Q: An isoleucine on a loop of the target, a RidA family protein from Paraburkholderia, sits among the hydrophobic side chains of a modelled nanobody. How should I read mutations around this site?

Target sequence: MASITPAKANEFLTTPATDKRAYSLSVSTQGGKTVYLAGQLNIADLDNKPLPGDFDGQARAAFKRIQKTLEQSGGNLSDIVSMTVFITDVRYGEHFADIRREFFAPGKYPASALIAIRNLGIPGALIEIQATAVVGGK

Starting nanobody: QWQLVESGGGLVQAGGSLRLSCTASGFTISIALNGWYRQTAGNEREWVAFISFNDKIAYADSVKGRFTISRDNAKNTVYLQMNSLKPEDTAVYYCAAFSPEDFSQPHWGQGTPVTVSS

In silico complex, binder last:
């Protein structure tokens, strides 16, 4: 039996508004390996520069660490299908969308919630990102 | 079992100086991000200073120019030299150590109280 089913690509449901804020309403996947990532926060970058008060540095360091973790599972950032983003000030929200745009192709952003909270578990942390990826999904 | 133990706190007059020490046992500070935090009653713990294993240093604006963080790897100890102390520096001071690979699992000391009288 040699029936070949066409490969399915991830399906991104977007609108102009969600594209502007660098997320998708939904991401549909089929098959592949699901990778559940722990929440990621960084108070120093990958070169060990301390990042207190540096929202941009903390956000970028978190994405870079998530990428390194996904590489150990054979994936990369484009395999992220969903994320929850915790920030400590609602005013970071639009700025975070600009930073997230640096890490994903247009129209291929994860599904997302962005949540402002009083504090994260480490004093001086401004952002934590928890993501789920599907490696090899189609 | 690894621990951090702070020492060197006490009562000092405004304008005076104190040197805090934080000694680690059971792990090596030379591979960690080390920091000092402080806390007053009813408030959240506030960051004061960091030093990385490769000597990158940062200070809170409120202490910059007055406090100096340093490390002695041979003694497995981090220091905070506090000069030109003000009454608003009164707090319990905590040291912390963070793995560069997982900042969600810090190691905290027990705290050492500092009181700066006017």
């Amino acid at each position: 039996m040699a029936s070949i089913t066409p490969a399915k690509a991830n399906e991104f449901l977007t609108t102009p508004a969600t594209d502007k804020r660098a997320y998708s309403l939904s991401v549909s996947t089929q098959g592949g390996k699901t990778v559940y990532l722990a929440g990621q926060l960084n108070i120093a970058d990958l070169d060990n520069k301390p990042l207190p008060g540096d929202f941009d540095g903390q956000a970028r360091a978190a994405f870079k660490r998530i990428q390194k973790t996904l590489e150990q599972s054979g994936g990369n950032l484009s395999d992220i299908v969903s994320m929850t983003v915790f920030i400590t000030d609602v005013r970071y929200g639009e700025h975070f969308a600009d930073i997230r745009r640096e890490f994903f192709a247009p129209g291929k952003y994860p599904a997302s919630a962005l949540i402002a909270i009083r504090n994260l578990g480490i004093p001086g942390a401004l952002i934590e990102i928890q993501a789920t990826a599907v490696v090899g999904g189609k | 079992q690894w621990q951090l133990v702070e020492s060197g706190g006490g009562l000092v007059q405004a304008g005076g100086s104190l040197r805090l020490s934080c000694t680690a046992s059971g792990f090596t500070i030379s591979i960690a991000l080390n920091g000092w935090y402080r806390q007053t009653a009813g408030n959240e713990r506030e960051w004061v200073a960091f030093i990385s294993f490769n000597d990158k240093i940062a200070y809170a604006d409120s202490v910059k120019g007055r406090f100096t963080i340093s490390r002695d790897n041979a003694k497995n100890t981090v220091y905070l030299q506090m000069n030109s102390l003000k009454p608003e520096d009164t707090a319990v001071y905590y040291c912390a150590a963070f793995s560069p690979e997982d900042f969600s699992q810090p190691h905290w000391g027990q705290g050492t109280p500092v009181t700066v009288s006017s």

A: As predictions: structures and effects alike come from computing and comparing interfaces, not from measurement. That isoleucine is target I43, and numbering runs sequentially along each chain rather than by an antibody scheme. Each variant mutates the binder and is compared with the running best, initially the starting nanobody.

Q: Binder S52, in CDR2, rests against target N48. Is S52→T predicted to bind more strongly, more weakly or the same?

A: More weakly, with no reliable placement on the target. The added methyl group may crowd a close fit.

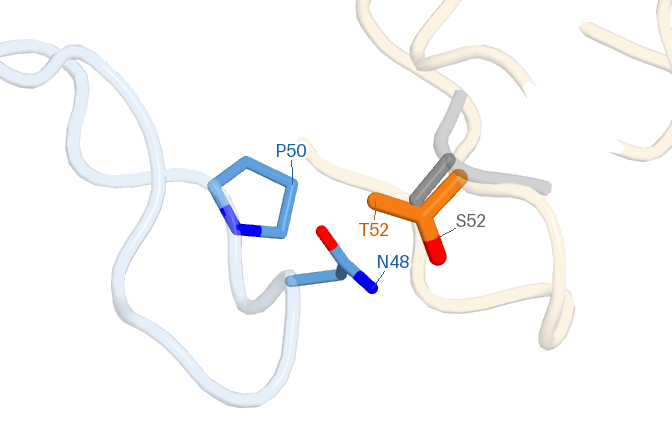
S52→T beside target N48 and P50, with the old side chain gray, the new one orange and target residues blue. These views use one predicted model apiece and draw its polar contacts as dashes; the text counts only contacts that most of the models share.

Q: F103 in CDR3 covers target L41, N42, I43 and A44. Would you expect F103→L to help engagement?

A: No, it should hinder it, and the bound arrangement becomes uncertain. Leucine is still hydrophobic, but this loop may need a flat ring against it.

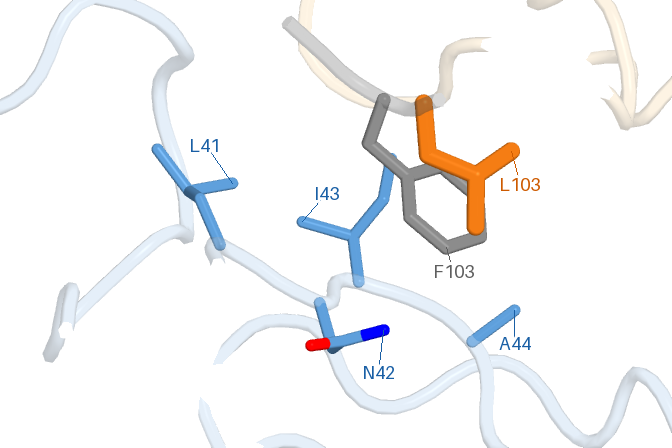
F103→L with target L41, N42, I43 and A44.

Q: K56 in CDR2 hydrogen-bonds to the backbone of target D47 and leans on K49. What does K56→Q do to predicted affinity?

A: It reduces it, leaving no dependable pose. Shorter and uncharged, glutamine may fail to keep that backbone bond.

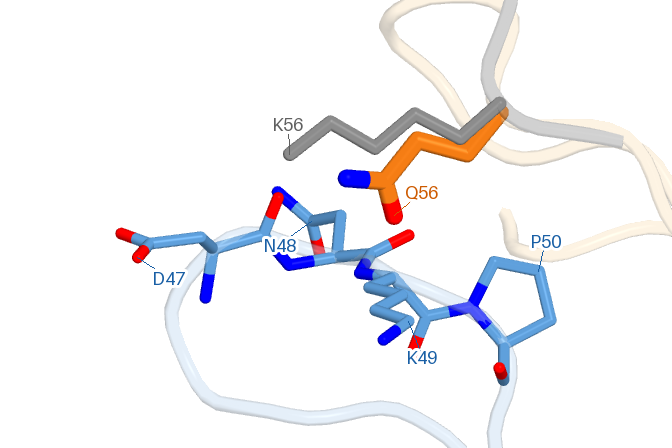
K56→Q, overlaid on the earlier pose, with target D47, N48, K49 and P50.

Q: L33 in CDR1 touches target I43. Where does L33→K fall: stronger, weaker or unchanged in the prediction?

A: Weaker, and the complex is poorly defined. Burying a charge against isoleucine is probably costly.

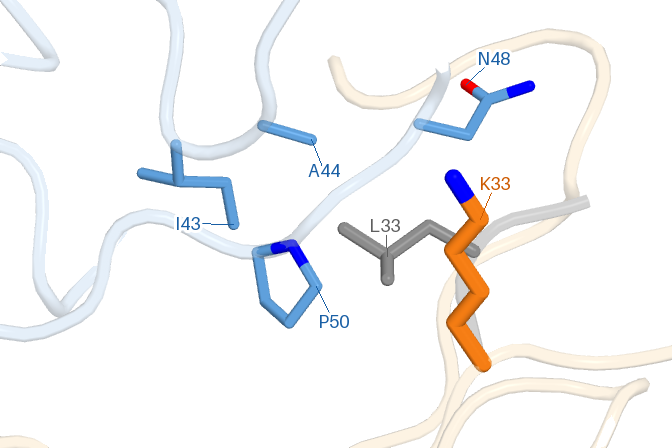
L33→K with target I43, A44, N48 and P50.

Q: F53 in CDR2 lies against target N48. Should F53→L help the binder engage?

A: Yes, it should help, and this variant becomes the running best. Leucine keeps the contact with N48. Perhaps a smaller side chain fits more easily beside that polar residue, though the contacts alone don't explain the gain.

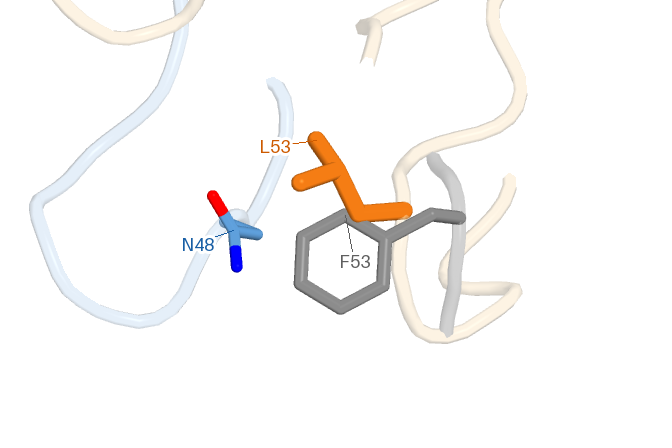
F53→L beside target N48.

Q: In this running best, binder S52 both touches target N48 and hydrogen-bonds to its backbone. How does S52→L affect modelled affinity?

A: It reduces it sharply, and no trustworthy pose emerges. Leucine removes the hydroxyl and adds bulk. Since threonine keeps a hydroxyl and also loses ground, limited space is the likelier shared cause.

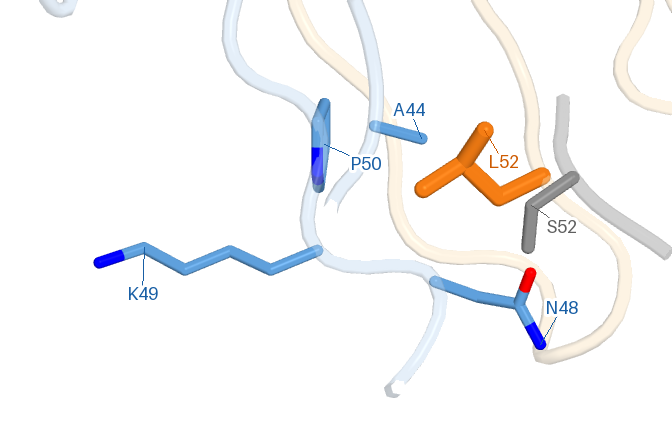
S52→L with target A44, N48, K49 and P50.

Q: P100 in CDR3 only grazes target N48 and R65. Is P100→H a stronger, weaker or equal binder in the model?

A: A much weaker one, with no settled placement. The bulky ring may fit poorly here or disturb CDR3, but such faint contacts leave the cause open.

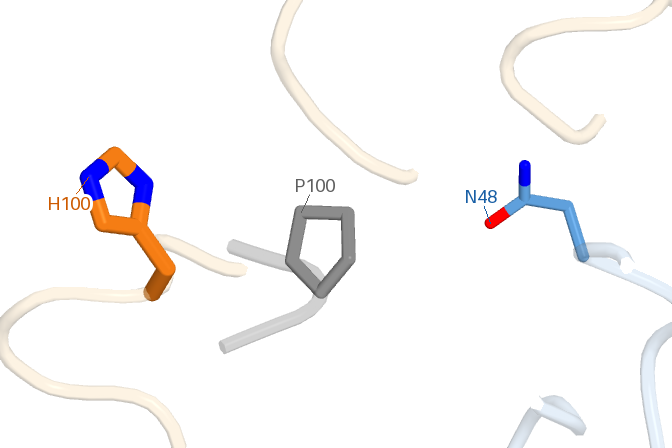
P100→H, overlaid on the earlier pose, near target N48.

Q: S104, also in CDR3, brushes target L41 and I122. Would you expect S104→D to aid engagement?

A: No, it should hinder it severely. The binder's position becomes unclear, plausibly because aspartate brings a charge that needs water up against hydrophobic side chains.

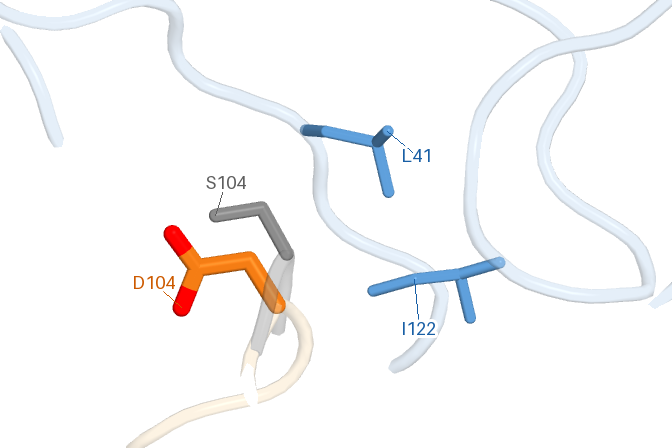
S104→D with target L41 and I122.

Q: Back at binder P100, on the fringe of target N48 and R65, what does P100→E do to computed affinity?

A: It raises it, so E100 joins L53 in the running best. Glutamate still only skims those residues, while binder L33 gains contact with target P50, and binder N54 with target N48. Attraction to the positive R65, on a target helix, could explain why glutamate helps where histidine hurts, although no salt bridge is evident.

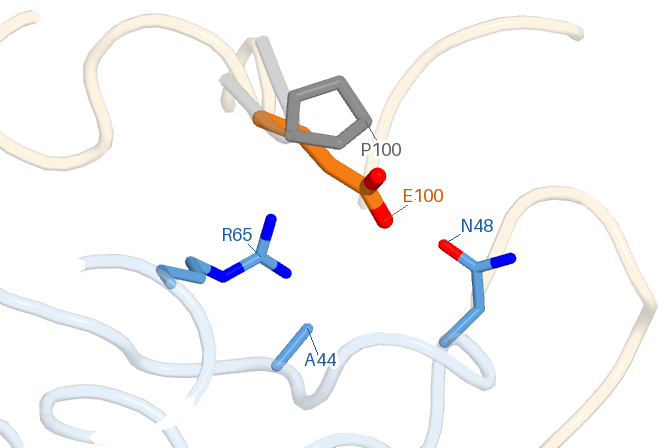
P100→E with target A44, N48 and R65.

Q: A58 in CDR2 sits against target P50 and P52. Would you class A58→W as stronger, weaker or unchanged in predicted binding?

A: Far weaker, without a credible bound arrangement. Tryptophan probably cannot fit where a methyl group meets those rigid prolines.

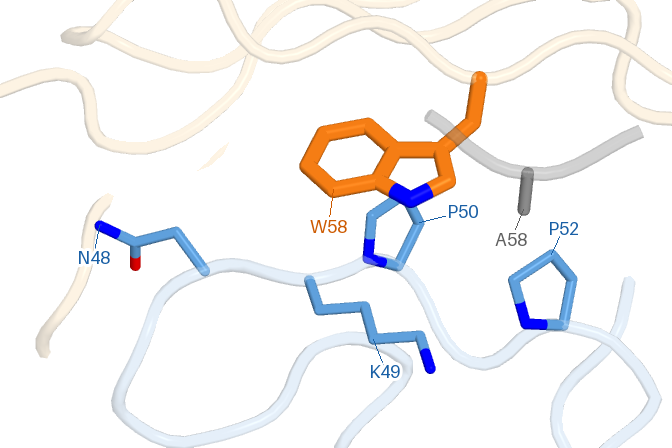
A58→W with target N48, K49, P50 and P52.

Q: N54 in CDR2 hydrogen-bonds to the backbone of target D47 and touches N48. Should N54→K improve engagement?

A: No, it should hinder it. Lysine still touches target N48, which gains hydrogen bonds from binder S52 and the backbones of L53 and K54, and binder R45 reaches target P123. But the D47 bond goes, binder L33 leaves target I43 and P50, and binder Y37 loses its bond to the P123 backbone. The binder seems to shift, giving up more than it gains.

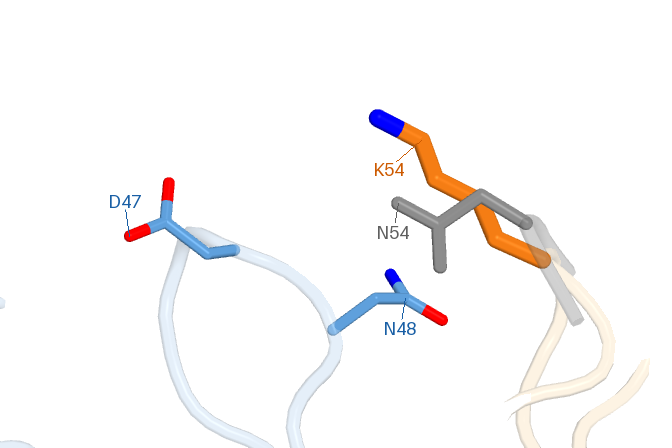
N54→K with target D47 and N48.

Q: F98 in CDR3 contacts target I43 and I122. What happens to expected affinity with F98→Y?

A: It drops steeply, and the pose is no longer reliable. Tyrosine adds only a hydroxyl, but that group may find neither room nor a hydrogen-bond partner among isoleucines.

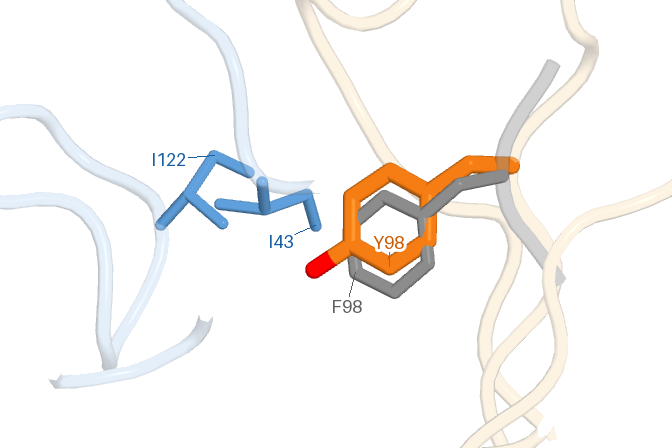
F98→Y, overlaid on the earlier pose, with target I43 and I122.

Q: N34 in CDR1 makes no consistent contact with the target. Is N34→M modelled as stronger, weaker or no different?

A: Stronger, and M34 is carried into the running best. Methionine has no consistent target contact either, so the interface doesn't explain this. The position usually faces into a nanobody's core, where a hydrophobic residue might steady CDR1.

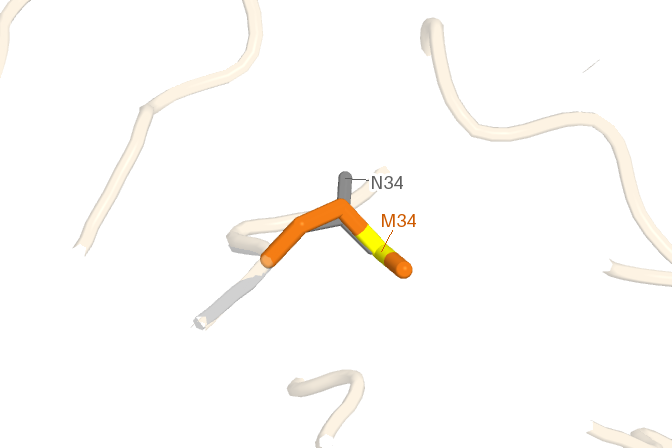
N34→M, with no target residue close enough to draw.

Q: Binder L53 rests on target N48. Would you expect L53→I to help?

A: No, predicted engagement seems about the same, so L53 stays. Isoleucine also touches N48, suggesting that either branching pattern serves at this size.

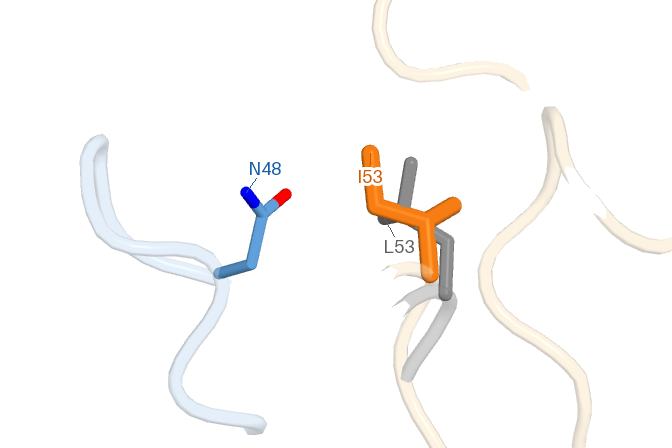
L53→I beside target N48.

Q: Binder F103 still spans target L41 through A44. What does F103→H do to predicted affinity?

A: It leaves it roughly alone, and F103 is kept. Histidine covers the same stretch and adds a hydrogen bond to the backbone of target I43, perhaps offsetting its lower hydrophobicity. Given the loss with leucine, a flat aromatic ring seems to be what matters.

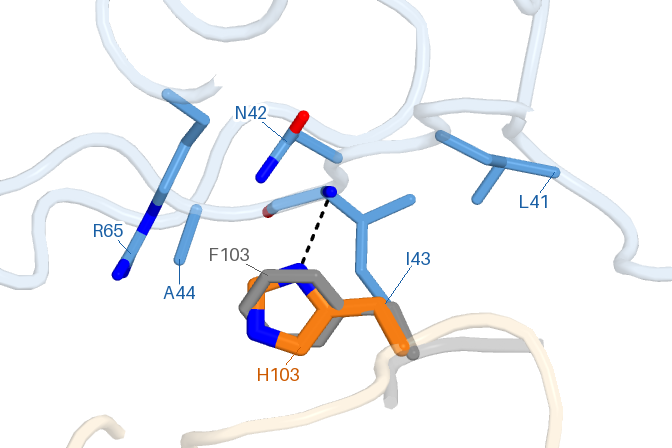
F103→H with target L41, N42, I43, A44 and R65.

Q: Binder K56 still bonds to the backbone of target D47 and touches K49. Does K56→T come out stronger, weaker or unchanged in the model?

A: Weaker. Threonine touches target K49 and P50 but loses the D47 bond. As with glutamine, the likely shortfall is the missing reach and charged tip of lysine.

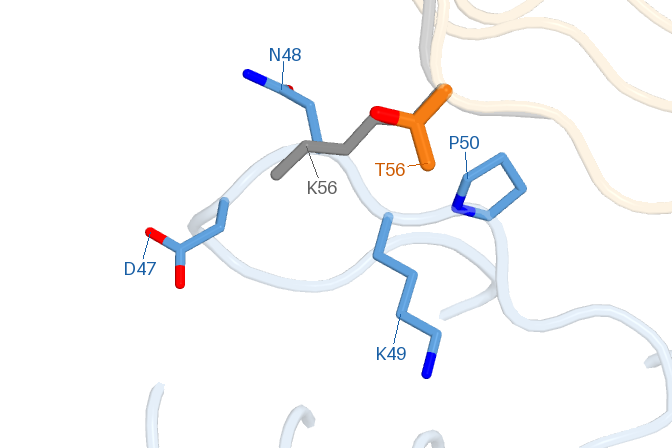
K56→T with target D47, N48, K49 and P50.

Q: F50 in CDR2 nestles against target I43, P50 and P52. Should F50→W help engagement?

A: No, it should hinder it. Tryptophan keeps those contacts and reaches target G124, while binder K56 gains target P50 and binder S104 gains target L41. However, binder L33 loses target P50. The larger ring may displace its neighbours, so touching more need not mean fitting better.

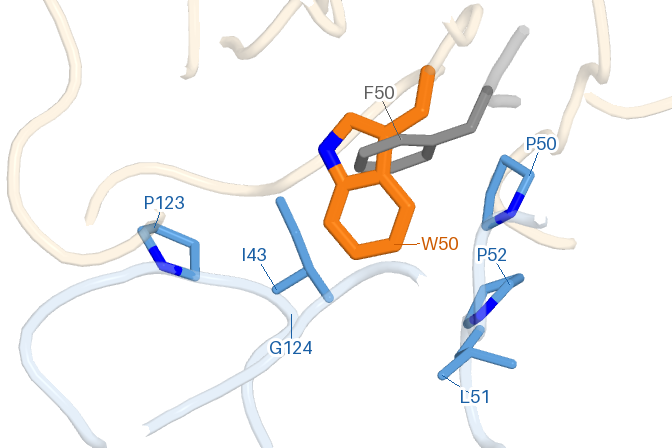
F50→W with target I43, P50, L51, P52, P123 and G124.

Q: Which design is best overall?

A: The one combining F53→L, P100→E and N34→M. It is predicted to bind far better than the start, with moderate confidence in its interface.

Its sequence: QWQLVESGGGLVQAGGSLRLSCTASGFTISIALMGWYRQTAGNEREWVAFISLNDKIAYADSVKGRFTISRDNAKNTVYLQMNSLKPEDTAVYYCAAFSEEDFSQPHWGQGTPVTVSS

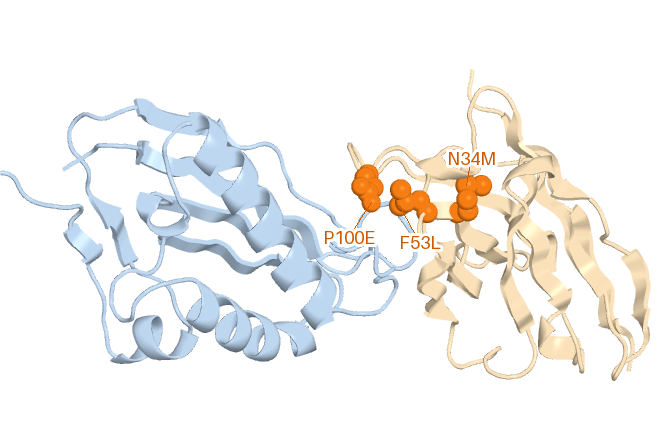
The final complex, with the target pale blue, the binder pale orange and binder M34, L53 and E100 as orange spheres.

Q: What does this target want from a binder?

A: The predictions favor closely fitted hydrophobic cover for its loops. Binder L33, F50, F98 and F103 surround target I43, with histidine an acceptable ring at 103. Binder W47, F50 and a small A58 meet target P52, while binder P106 and W108 cover target I122 and P123 respectively.

They also favor hydrogen bonds to the target's backbone: a compact S52 for target N48, and N54 with a long K56 for target D47. In the framework, Y37 bonds to the backbone of target P123 and E44 to target N119, though no variant alters either. Beyond these, the preferences are a medium aliphatic residue at binder position 53, glutamate at 100 and methionine at 34.

The predictions argue against extra bulk at binder positions 50, 52 and 58, and against lysine at 33, aspartate at 104 or tyrosine at 98, all beside hydrophobic target residues. They also disfavor shortening K56, lysine at 54, histidine at 100 and leucine in place of the ring at 103.